Scientist: The target is the E3 SUMO-protein ligase NSE2 from Ancylostomatidae: MAVVGVVRSHKDPLGGGLIKDPVKSKHCGHVYDRATLQQYISDNRARHNACYQCPYSLCPSKKNMDMKDMVDCPEFLLS

The starting antibody Fv, numbered sequentially along each chain, is: VH: EVQLVESGGGLVKPGGSLKLSCTASGFIFSDFDMSWVRQTPEKRLEWVAFINSDGSYTYYPDTVKGRFTISRDNAENTLYLQMSSLKSEDTAIYYCARNEGPAIDYWGLGTTLTVSS VL: DIQMTQSPSSLSASLGGRVTITCKASQDVFKLLAWYQHKPGKGPRLLIHYASRLEPGIPSRFSGSGSGRDYSFSISNLEPEDVATYYCLQTRGSGSFGAGTKLELK

Folding the sequences together gives this model.
């Protein structure tokens, strides 16, 4: 049971406002918006950045983000 | 309504130990990653410990690794920092901090550790 | 590790004026950068995340911008409550803070 009056954040870590199409990382369990995550990966690849890890602060996952490591997480919107 | 209240600071001699606590309210504690951040006497801010929401992962910078242990009790809405082998450079105000996405969105008022002979 | 160079270390400005503080990262932080206000005896207060996104309840006279390695933070229409130390934080990889900028009124 969620405590009445407490806040759960649905903010997109990549600046897209609220997460609308949630995907979850198999590696760290963090949730992202599909569209902004795809753009983050594409932009880093286009800039030839060697490092584009999970954007959540101090996330333990050191792998570069890849859409193949994401699973749909529609239950995120229910909370 | 989000509140983070630190306690347990004090004066300790070099080589000593101290455990800090932080009681959280106003949010679902188990949904959030948590951190400890310290402010040195020189007014620099340093991220010193991180723990993810279920406690399965922790992170420390090299300056404290092996000496500090972050832990959490999600049933009691409490975050801890066990510090050992304390050095004078560990003197600081220690803040309990809530992580949200790429940032820390709420901080406590801090508790002061002084390490002095 | 990513080093953050924050400038200036201190500022003095007049009521109603405008100030700008900068942070330069040693490598691209891809807008994963936040700005904090810190007053003595209180915890830091998050003002801006993702380089330019104002937190709820923060006045619009605070603003942020930048990309890549170069980020700026500005306060317009300075008020007495803006006297504080301001810090940037990058969170790409392991986090690090700028050294801070102390703002005083003339």
């Amino acid at each position: 049971m969620a405590v009445v009056g407490v806040v759960r954040s649905h903010k997109d870590p990549l600046g897209g406002g609220l997460i609308k199409d949630p995907v979850k990382s198999k590696h760290c369990g963090h949730v992202y918006d599909r569209a902004t995550l795809q753009q983050y990966i594409s932009d880093n690849r286009a800039r030839h950045n060697a490092c584009y890890q999970c954007p959540y602060s101090l996330c333990p996952s050191k792998k570069n983000m890849d859409m193949k490591d994401m699973v749909d997480c529609p239950e995120f919107l229910l909370s | 309504e989000v509140q983070l209240v630190e306690s347990g600071g004090g004066l300790v001699k070099p080589g000593g130990s101290l455990k800090l606590s932080c009681t959280a309210s106003g949010f679902i504690f188990s949904d959030f990653d948590m951190s400890w951040v310290r402010q040195t006497p020189e007014k620099r801010l340093e991220w010193v410990a991180f723990i993810n929401s279920d406690g399965s992962y922790t992170y420390y910078p090299d300056t404290v690794k092996g000496r500090f242990t972050i832990s959490r009790d999600n049933a009691e809405n409490t975050l801890y920092l066990q510090m050992s082998s304390l050095k004078s450079e560990d003197t600081a105000i220690y803040y309990c901090a809530r992580n949200e996405g790429p940032a820390i969105d709420y901080w406590g008022l801090g508790t002061t550790l002084t390490v002095s002979s | 590790d990513i080093q953050m160079t924050q400038s200036p270390s201190s500022l003095s400005a007049s009521l109603g004026g405008r100030v700008t503080i900068t942070c330069k990262a040693s490598q691209d932080v891809f807008k994963l950068l936040a700005w904090y206000q810190h007053k003595p005896g209180k915890g830091p207060r998050l003002l801006i995340h993702y380089a330019s996104r104002l937190e709820p309840g923060i006045p619009s006279r605070f603003s942020g911008s930048g990309s890549g390695r170069d980020y700026s933070f500005s306060i317009s229409n300075l008020e007495p409550e803006d006297v504080a130390t301001y810090y940037c934080l990058q969170t790409r990889g392991s986090g690090s803070f700028g050294a801070g900028t102390k703002l005083e009124l003339k």

Colleague: All structures and binding effects here are computed, so confirming them would take experiments.

Scientist: What does light-chain leucine 32 to proline do in CDR-L1?

Colleague: It is predicted to be tolerated, without gain, so leucine stays. Proline gives up the packing on target Pro55, and light-chain Arg53 loses a hydrogen bond to the target backbone, suggesting neither contact is essential.

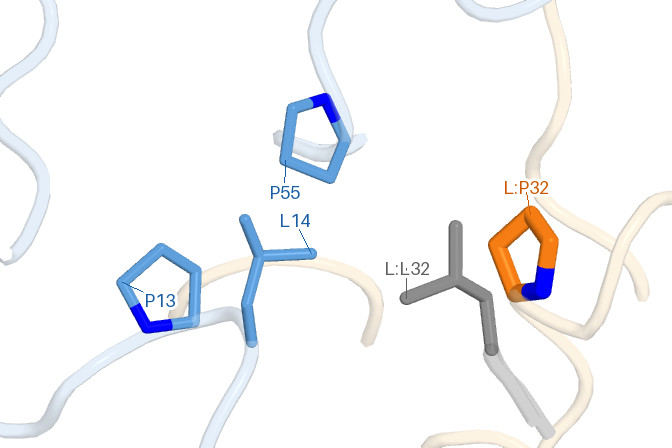
Light-chain leucine 32 (gray) to proline (orange), with target Pro13, Leu14 and Pro55 (blue). In every panel, a dashed line is a polar contact in that particular model; the text counts only contacts that most of the models share.

Scientist: And light-chain tyrosine 50 to aspartate, in CDR-L2?

Colleague: Predicted affinity is far lower. The ring lies against target Leu14 and Gly15, and with aspartate no reliable binding arrangement emerges. A small charged group probably suits that patch poorly.

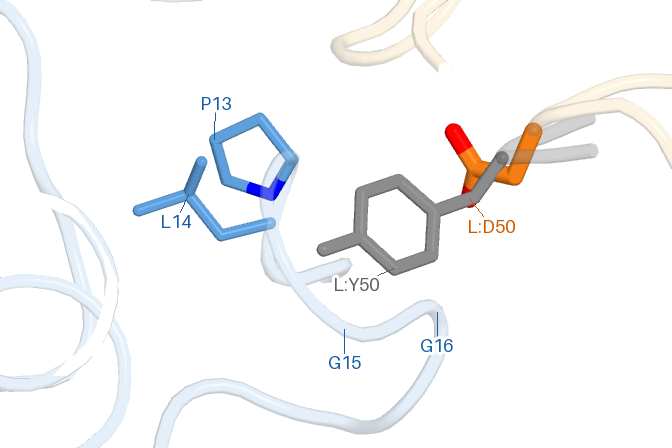
Light-chain tyrosine 50 to aspartate, beside target Leu14 and Gly15.

Scientist: What about light-chain leucine 32 to glutamine?

Colleague: That scores far below the starting design. Leucine rests on target Pro55, whereas this candidate cannot be placed with confidence. Since proline is tolerated, polarity seems a likelier problem than lost packing.

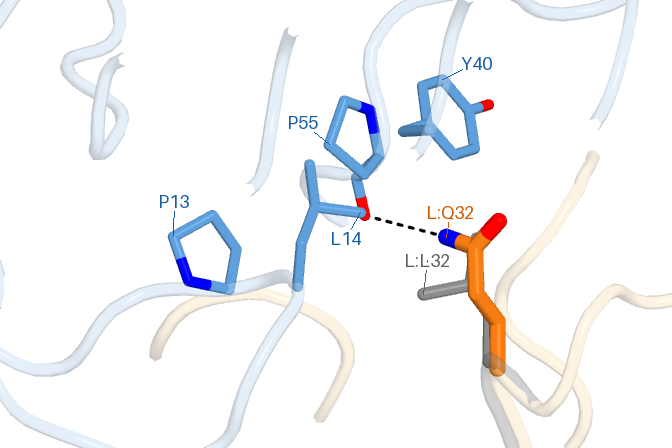
Light-chain leucine 32 to glutamine, near target Tyr40 and Pro55.

Scientist: How does heavy-chain proline 102 to isoleucine fare in CDR-H3?

Colleague: It is expected to help, giving the best design so far. Isoleucine keeps proline's contact with target Pro13 and also reaches Pro55, plausibly burying more nonpolar surface. Meanwhile, light-chain His49 replaces Arg53 in hydrogen bonding to the backbone of target Gly15.

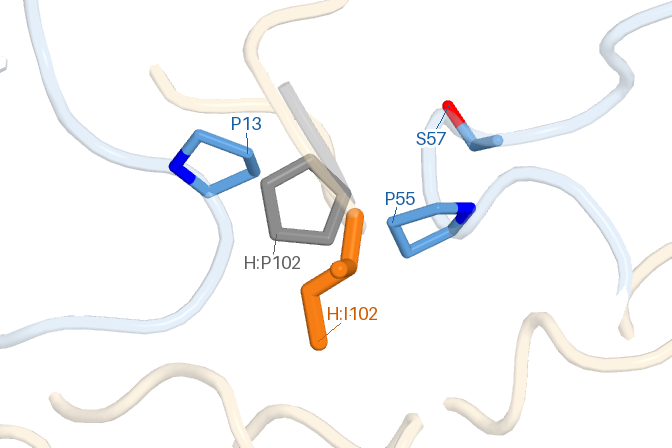
Heavy-chain proline 102 to isoleucine, with target Pro13, Pro55 and Ser57.

Scientist: Suppose we combine heavy-chain phenylalanine 50 to leucine and tyrosine 57 to methionine with light-chain tyrosine 50 to leucine and serine 94 to aspartate?

Colleague: The set is predicted to be very damaging, leaving no dependable pose. It removes rings that meet target Leu58, Pro60 and Leu14, and introduces charge near Leu58. No single substitution can be blamed.

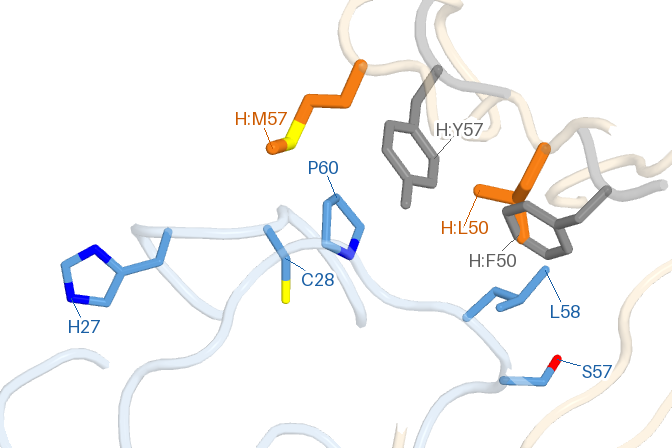
Heavy-chain phenylalanine 50 to leucine and tyrosine 57 to methionine, near target Leu58 and Pro60.

Scientist: And heavy-chain alanine 103 to serine, in CDR-H3?

Colleague: It is inferior by the score, so alanine stays. Both residues merely graze target Ser57. Heavy-chain Glu100 gains a hydrogen bond to target Ser9 while light-chain His49 loses its bond to target Gly15, a trade that doesn't clearly explain the decline.

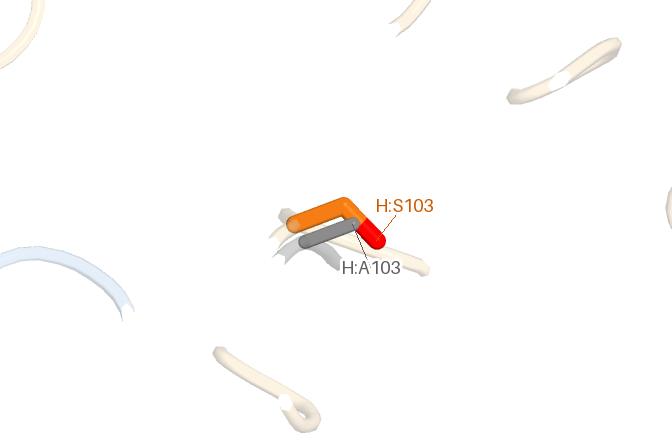
Heavy-chain alanine 103 to serine, with no target residue near enough to draw.

Scientist: What happens with heavy-chain phenylalanine 50 to aspartate, in CDR-H2?

Colleague: That is expected to hurt badly. Phenylalanine covers target Leu58, and aspartate yields no trustworthy complex, probably because burying a charge against leucine is costly.

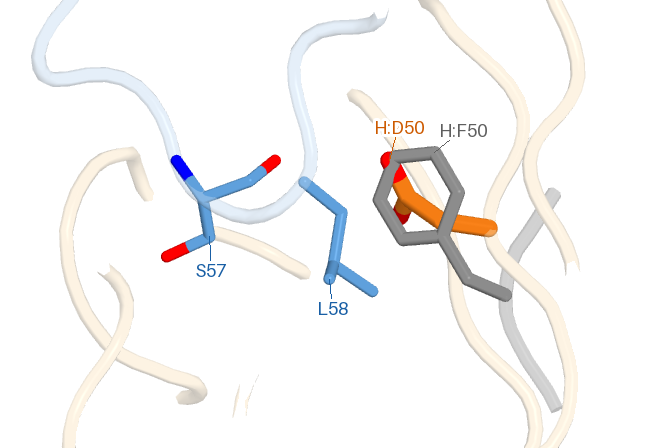
Heavy-chain phenylalanine 50 to aspartate, beside target Ser57 and Leu58.

Scientist: In the same loop, what about heavy-chain tyrosine 57 to glutamine?

Colleague: Predicted affinity is higher, so it joins heavy-chain Ile102 in the best design so far. Glutamine preserves the contact with target Pro60 and adds a hydrogen bond to the backbone of target His27, which may explain the gain. Heavy-chain Phe50 also reaches target Cys59 and Pro60, though some packing elsewhere disappears.

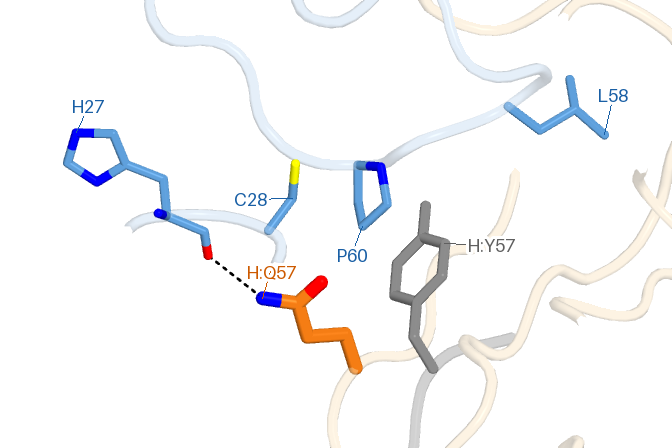
Heavy-chain tyrosine 57 to glutamine, with target His27 and Pro60.

Scientist: Take heavy-chain serine 35 to isoleucine, tyrosine 59 to aspartate and glycine 101 to tyrosine, plus light-chain arginine 92 to glutamate. What results?

Colleague: The candidate scores below the best design so far. Heavy-chain Tyr101 keeps glycine's backbone bonds to target Ser57 and spreads over the Pro13 and Pro55 region, while heavy-chain Ile35 meets target Leu58. However, heavy-chain Asp59 loses target Lys62, and light-chain Glu92 lacks arginine's hydrogen bond to the backbone of target Cys51. Added packing need not mean improvement.

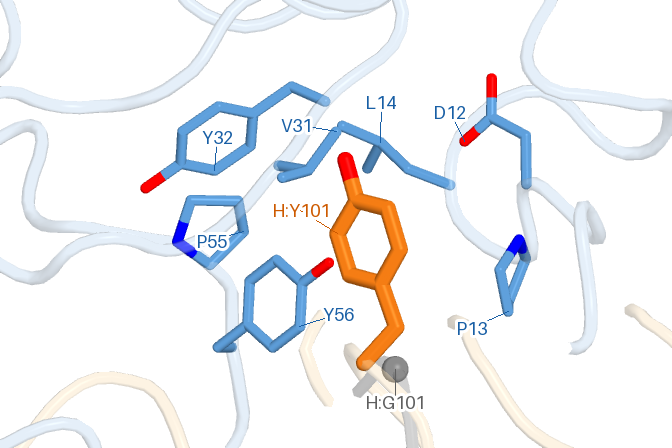
Heavy-chain glycine 101 to tyrosine, among target Pro13, Leu14, Tyr32 and Pro55.

Scientist: How about heavy-chain phenylalanine 50 to tyrosine, glutamate 100 to aspartate and isoleucine 104 to aspartate, with light-chain serine 94 to arginine?

Colleague: That is far inferior by the score. Heavy-chain Asp100 trades a hydrogen bond to target Ser9 for a salt bridge with Lys11, and heavy-chain Tyr50 retains only target Leu58, which light-chain Arg94 also contacts. The antibody shifts, losing polar links to target Arg8, His30 and Ser57, which may outweigh the gains.

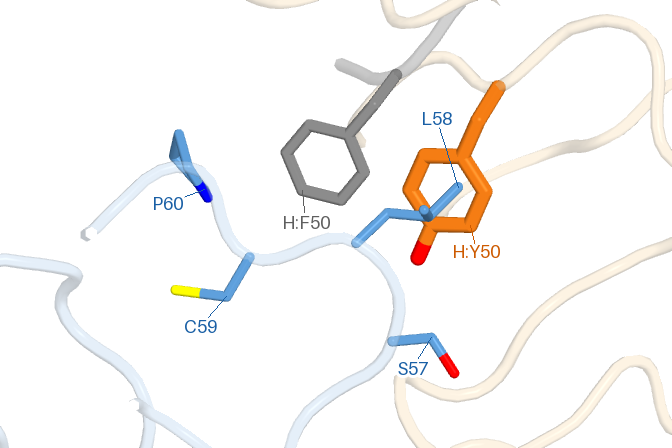
Heavy-chain phenylalanine 50 to tyrosine, near target Leu58, Cys59 and Pro60.

Scientist: And heavy-chain glycine 26 to leucine, serine 35 to tyrosine, glutamine 57 to tyrosine and tyrosine 59 to tryptophan?

Colleague: Predicted affinity is much lower, with no credible docking. Beforehand, the first two positions only brush target Val6 and Leu58, while the others contact Pro60. Every replacement is larger, so crowding is a possible cause.

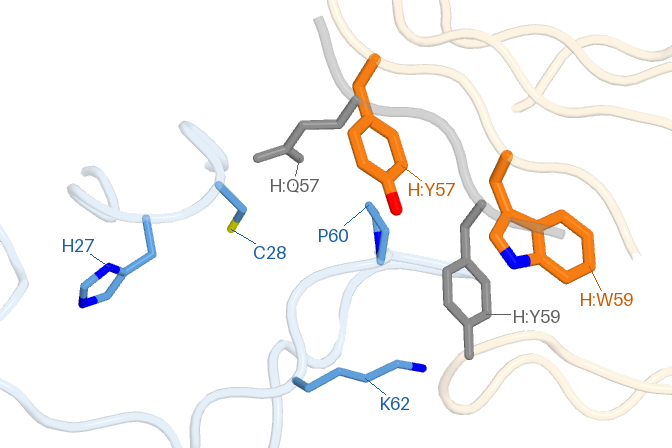
Heavy-chain glutamine 57 to tyrosine and tyrosine 59 to tryptophan, near target His27, Pro60 and Lys62.

Scientist: What about heavy-chain glutamine 57 to tyrosine, isoleucine 102 to methionine and alanine 103 to serine, with light-chain phenylalanine 30 to glutamine?

Colleague: This scores far above the best design so far, and all four substitutions carry forward. In CDR-L1, Phe30 lies against the target helix bearing Tyr40 and Asn44, whereas Gln30 hydrogen bonds to target Asn44 and the Cys51 backbone. Heavy-chain Asp105 also gains a salt bridge with target Lys11.

On the heavy chain, Tyr57 keeps target Pro60 but drops the His27 bond, Met102 only skims the target prolines, and Ser103 loses a backbone bond to target Ser57. The new polar contacts may drive the gain, but no substitution is isolated, and Ser103 alone scores lower in an earlier background.

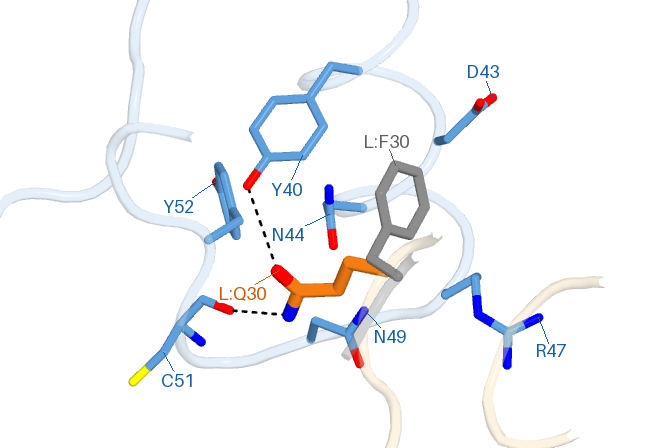
Light-chain phenylalanine 30 to glutamine, with target Tyr40, Asn44 and Cys51.

Scientist: What does light-chain tyrosine 50 to phenylalanine do?

Colleague: It is predicted to be severely damaging. Tyrosine now contacts target Leu14 and Tyr40, and without its hydroxyl the placement becomes uncertain. No hydrogen bond from that hydroxyl to the target is apparent, so the contacts leave this unexplained.

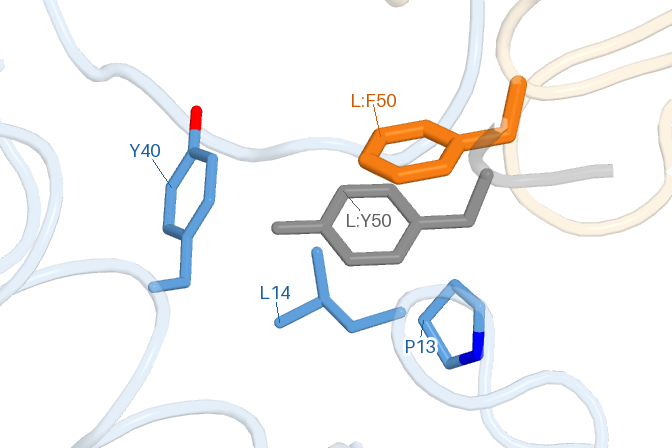
Light-chain tyrosine 50 to phenylalanine, beside target Leu14 and Tyr40.

Scientist: And light-chain leucine 32 to glutamate?

Colleague: It is expected to hurt greatly. Leucine sits against target Tyr40 and Pro55, and glutamate produces no convincing complex. As with glutamine, a polar group seems unwelcome here.

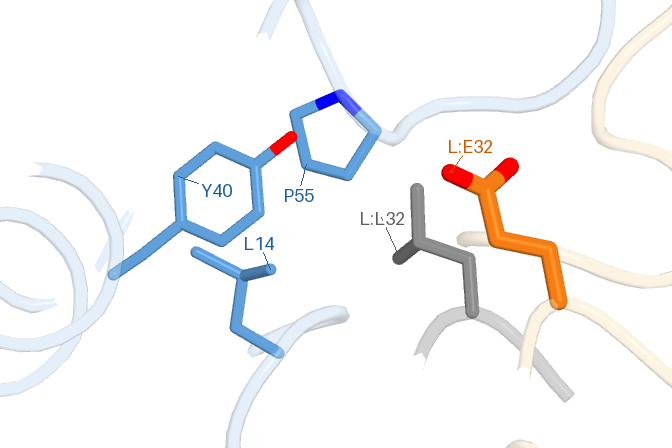
Light-chain leucine 32 to glutamate, near target Tyr40 and Pro55.

Scientist: How does heavy-chain tyrosine 57 to leucine compare?

Colleague: It scores far below the best design so far. Leucine still touches target Pro60, but the antibody moves and loses salt bridges to target Lys11 and Arg47. Nonpolar contact alone is apparently insufficient here.

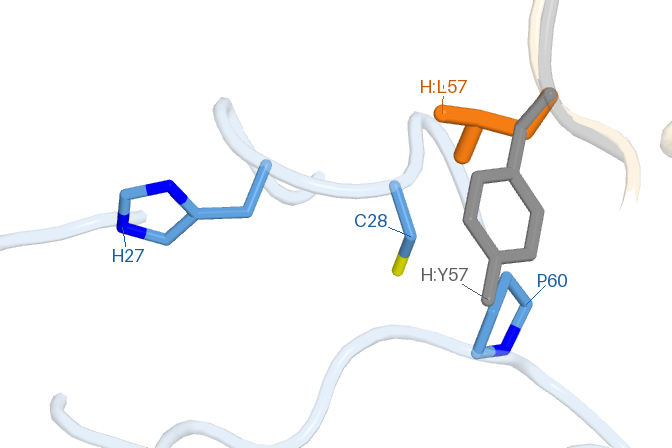
Heavy-chain tyrosine 57 to leucine near target His27 and Pro60, with the old binder overlaid on the new pose.

Scientist: And heavy-chain isoleucine 28 to threonine and methionine 102 to threonine, with light-chain glutamine 30 to leucine and serine 94 to glycine?

Colleague: Predicted affinity is lower. Heavy-chain Thr102 settles against target Pro13 and Pro55, but heavy-chain Thr28 loses target Val6. Light-chain Leu30 exchanges glutamine's hydrogen bonds for packing on target Asn49 and Tyr52, while light-chain position 94 remains peripheral. Heavy-chain Asp105 also loses its salt bridge, so lost polar contacts may contribute.

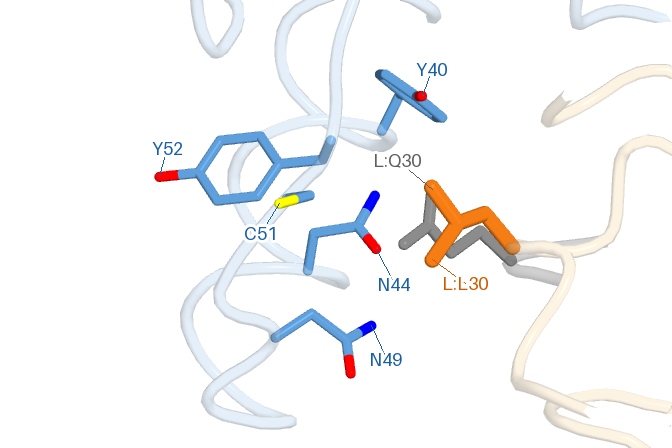
Light-chain glutamine 30 to leucine, with target Asn44, Asn49 and Tyr52.

Scientist: Which design is best overall?

Colleague: The one carrying heavy-chain Met102 and Ser103 and light-chain Gln30, with heavy-chain Tyr57 restored. It scores far above the start, with a confidently predicted interface: VH: EVQLVESGGGLVKPGGSLKLSCTASGFIFSDFDMSWVRQTPEKRLEWVAFINSDGSYTYYPDTVKGRFTISRDNAENTLYLQMSSLKSEDTAIYYCARNEGMSIDYWGLGTTLTVSS VL: DIQMTQSPSSLSASLGGRVTITCKASQDVQKLLAWYQHKPGKGPRLLIHYASRLEPGIPSRFSGSGSGRDYSFSISNLEPEDVATYYCLQTRGSGSFGAGTKLELK

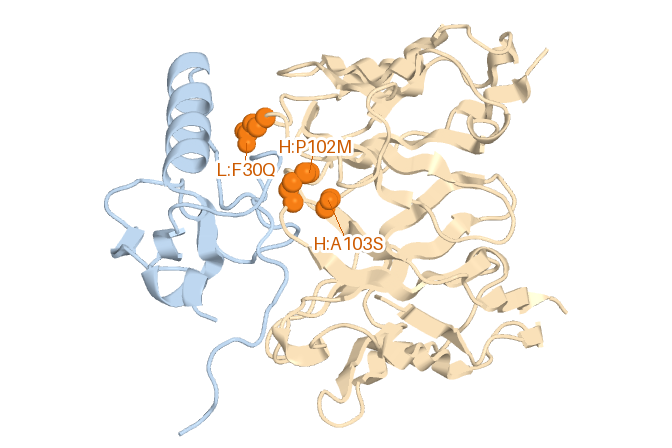
The final complex, with the target pale blue, the binder pale orange and side chains differing from the start as orange spheres.

Scientist: So what does this target want from a binder?

Colleague: The predictions favor nonpolar packing supported by polar contacts. On the light chain, that means a nonpolar residue at 32 near target Pro55, tyrosine specifically at 50 against target Leu14 and Tyr40, and probably a hydrogen bonding side chain at 30 for target Asn44 and Cys51.

On the heavy chain, they favor Phe50 against target Leu58, tyrosine or glutamine at 57 beside target Pro60, and isoleucine or, in combination, methionine at 102. The best design also keeps heavy-chain Gly101's backbone bond to target Ser57, and salt bridges to target Arg8, Lys11 and Arg47.

They disfavor aspartate at either chain's position 50, polar residues at light-chain 32, leucine at heavy-chain 57, and combinations that add packing while sacrificing established hydrogen bonds.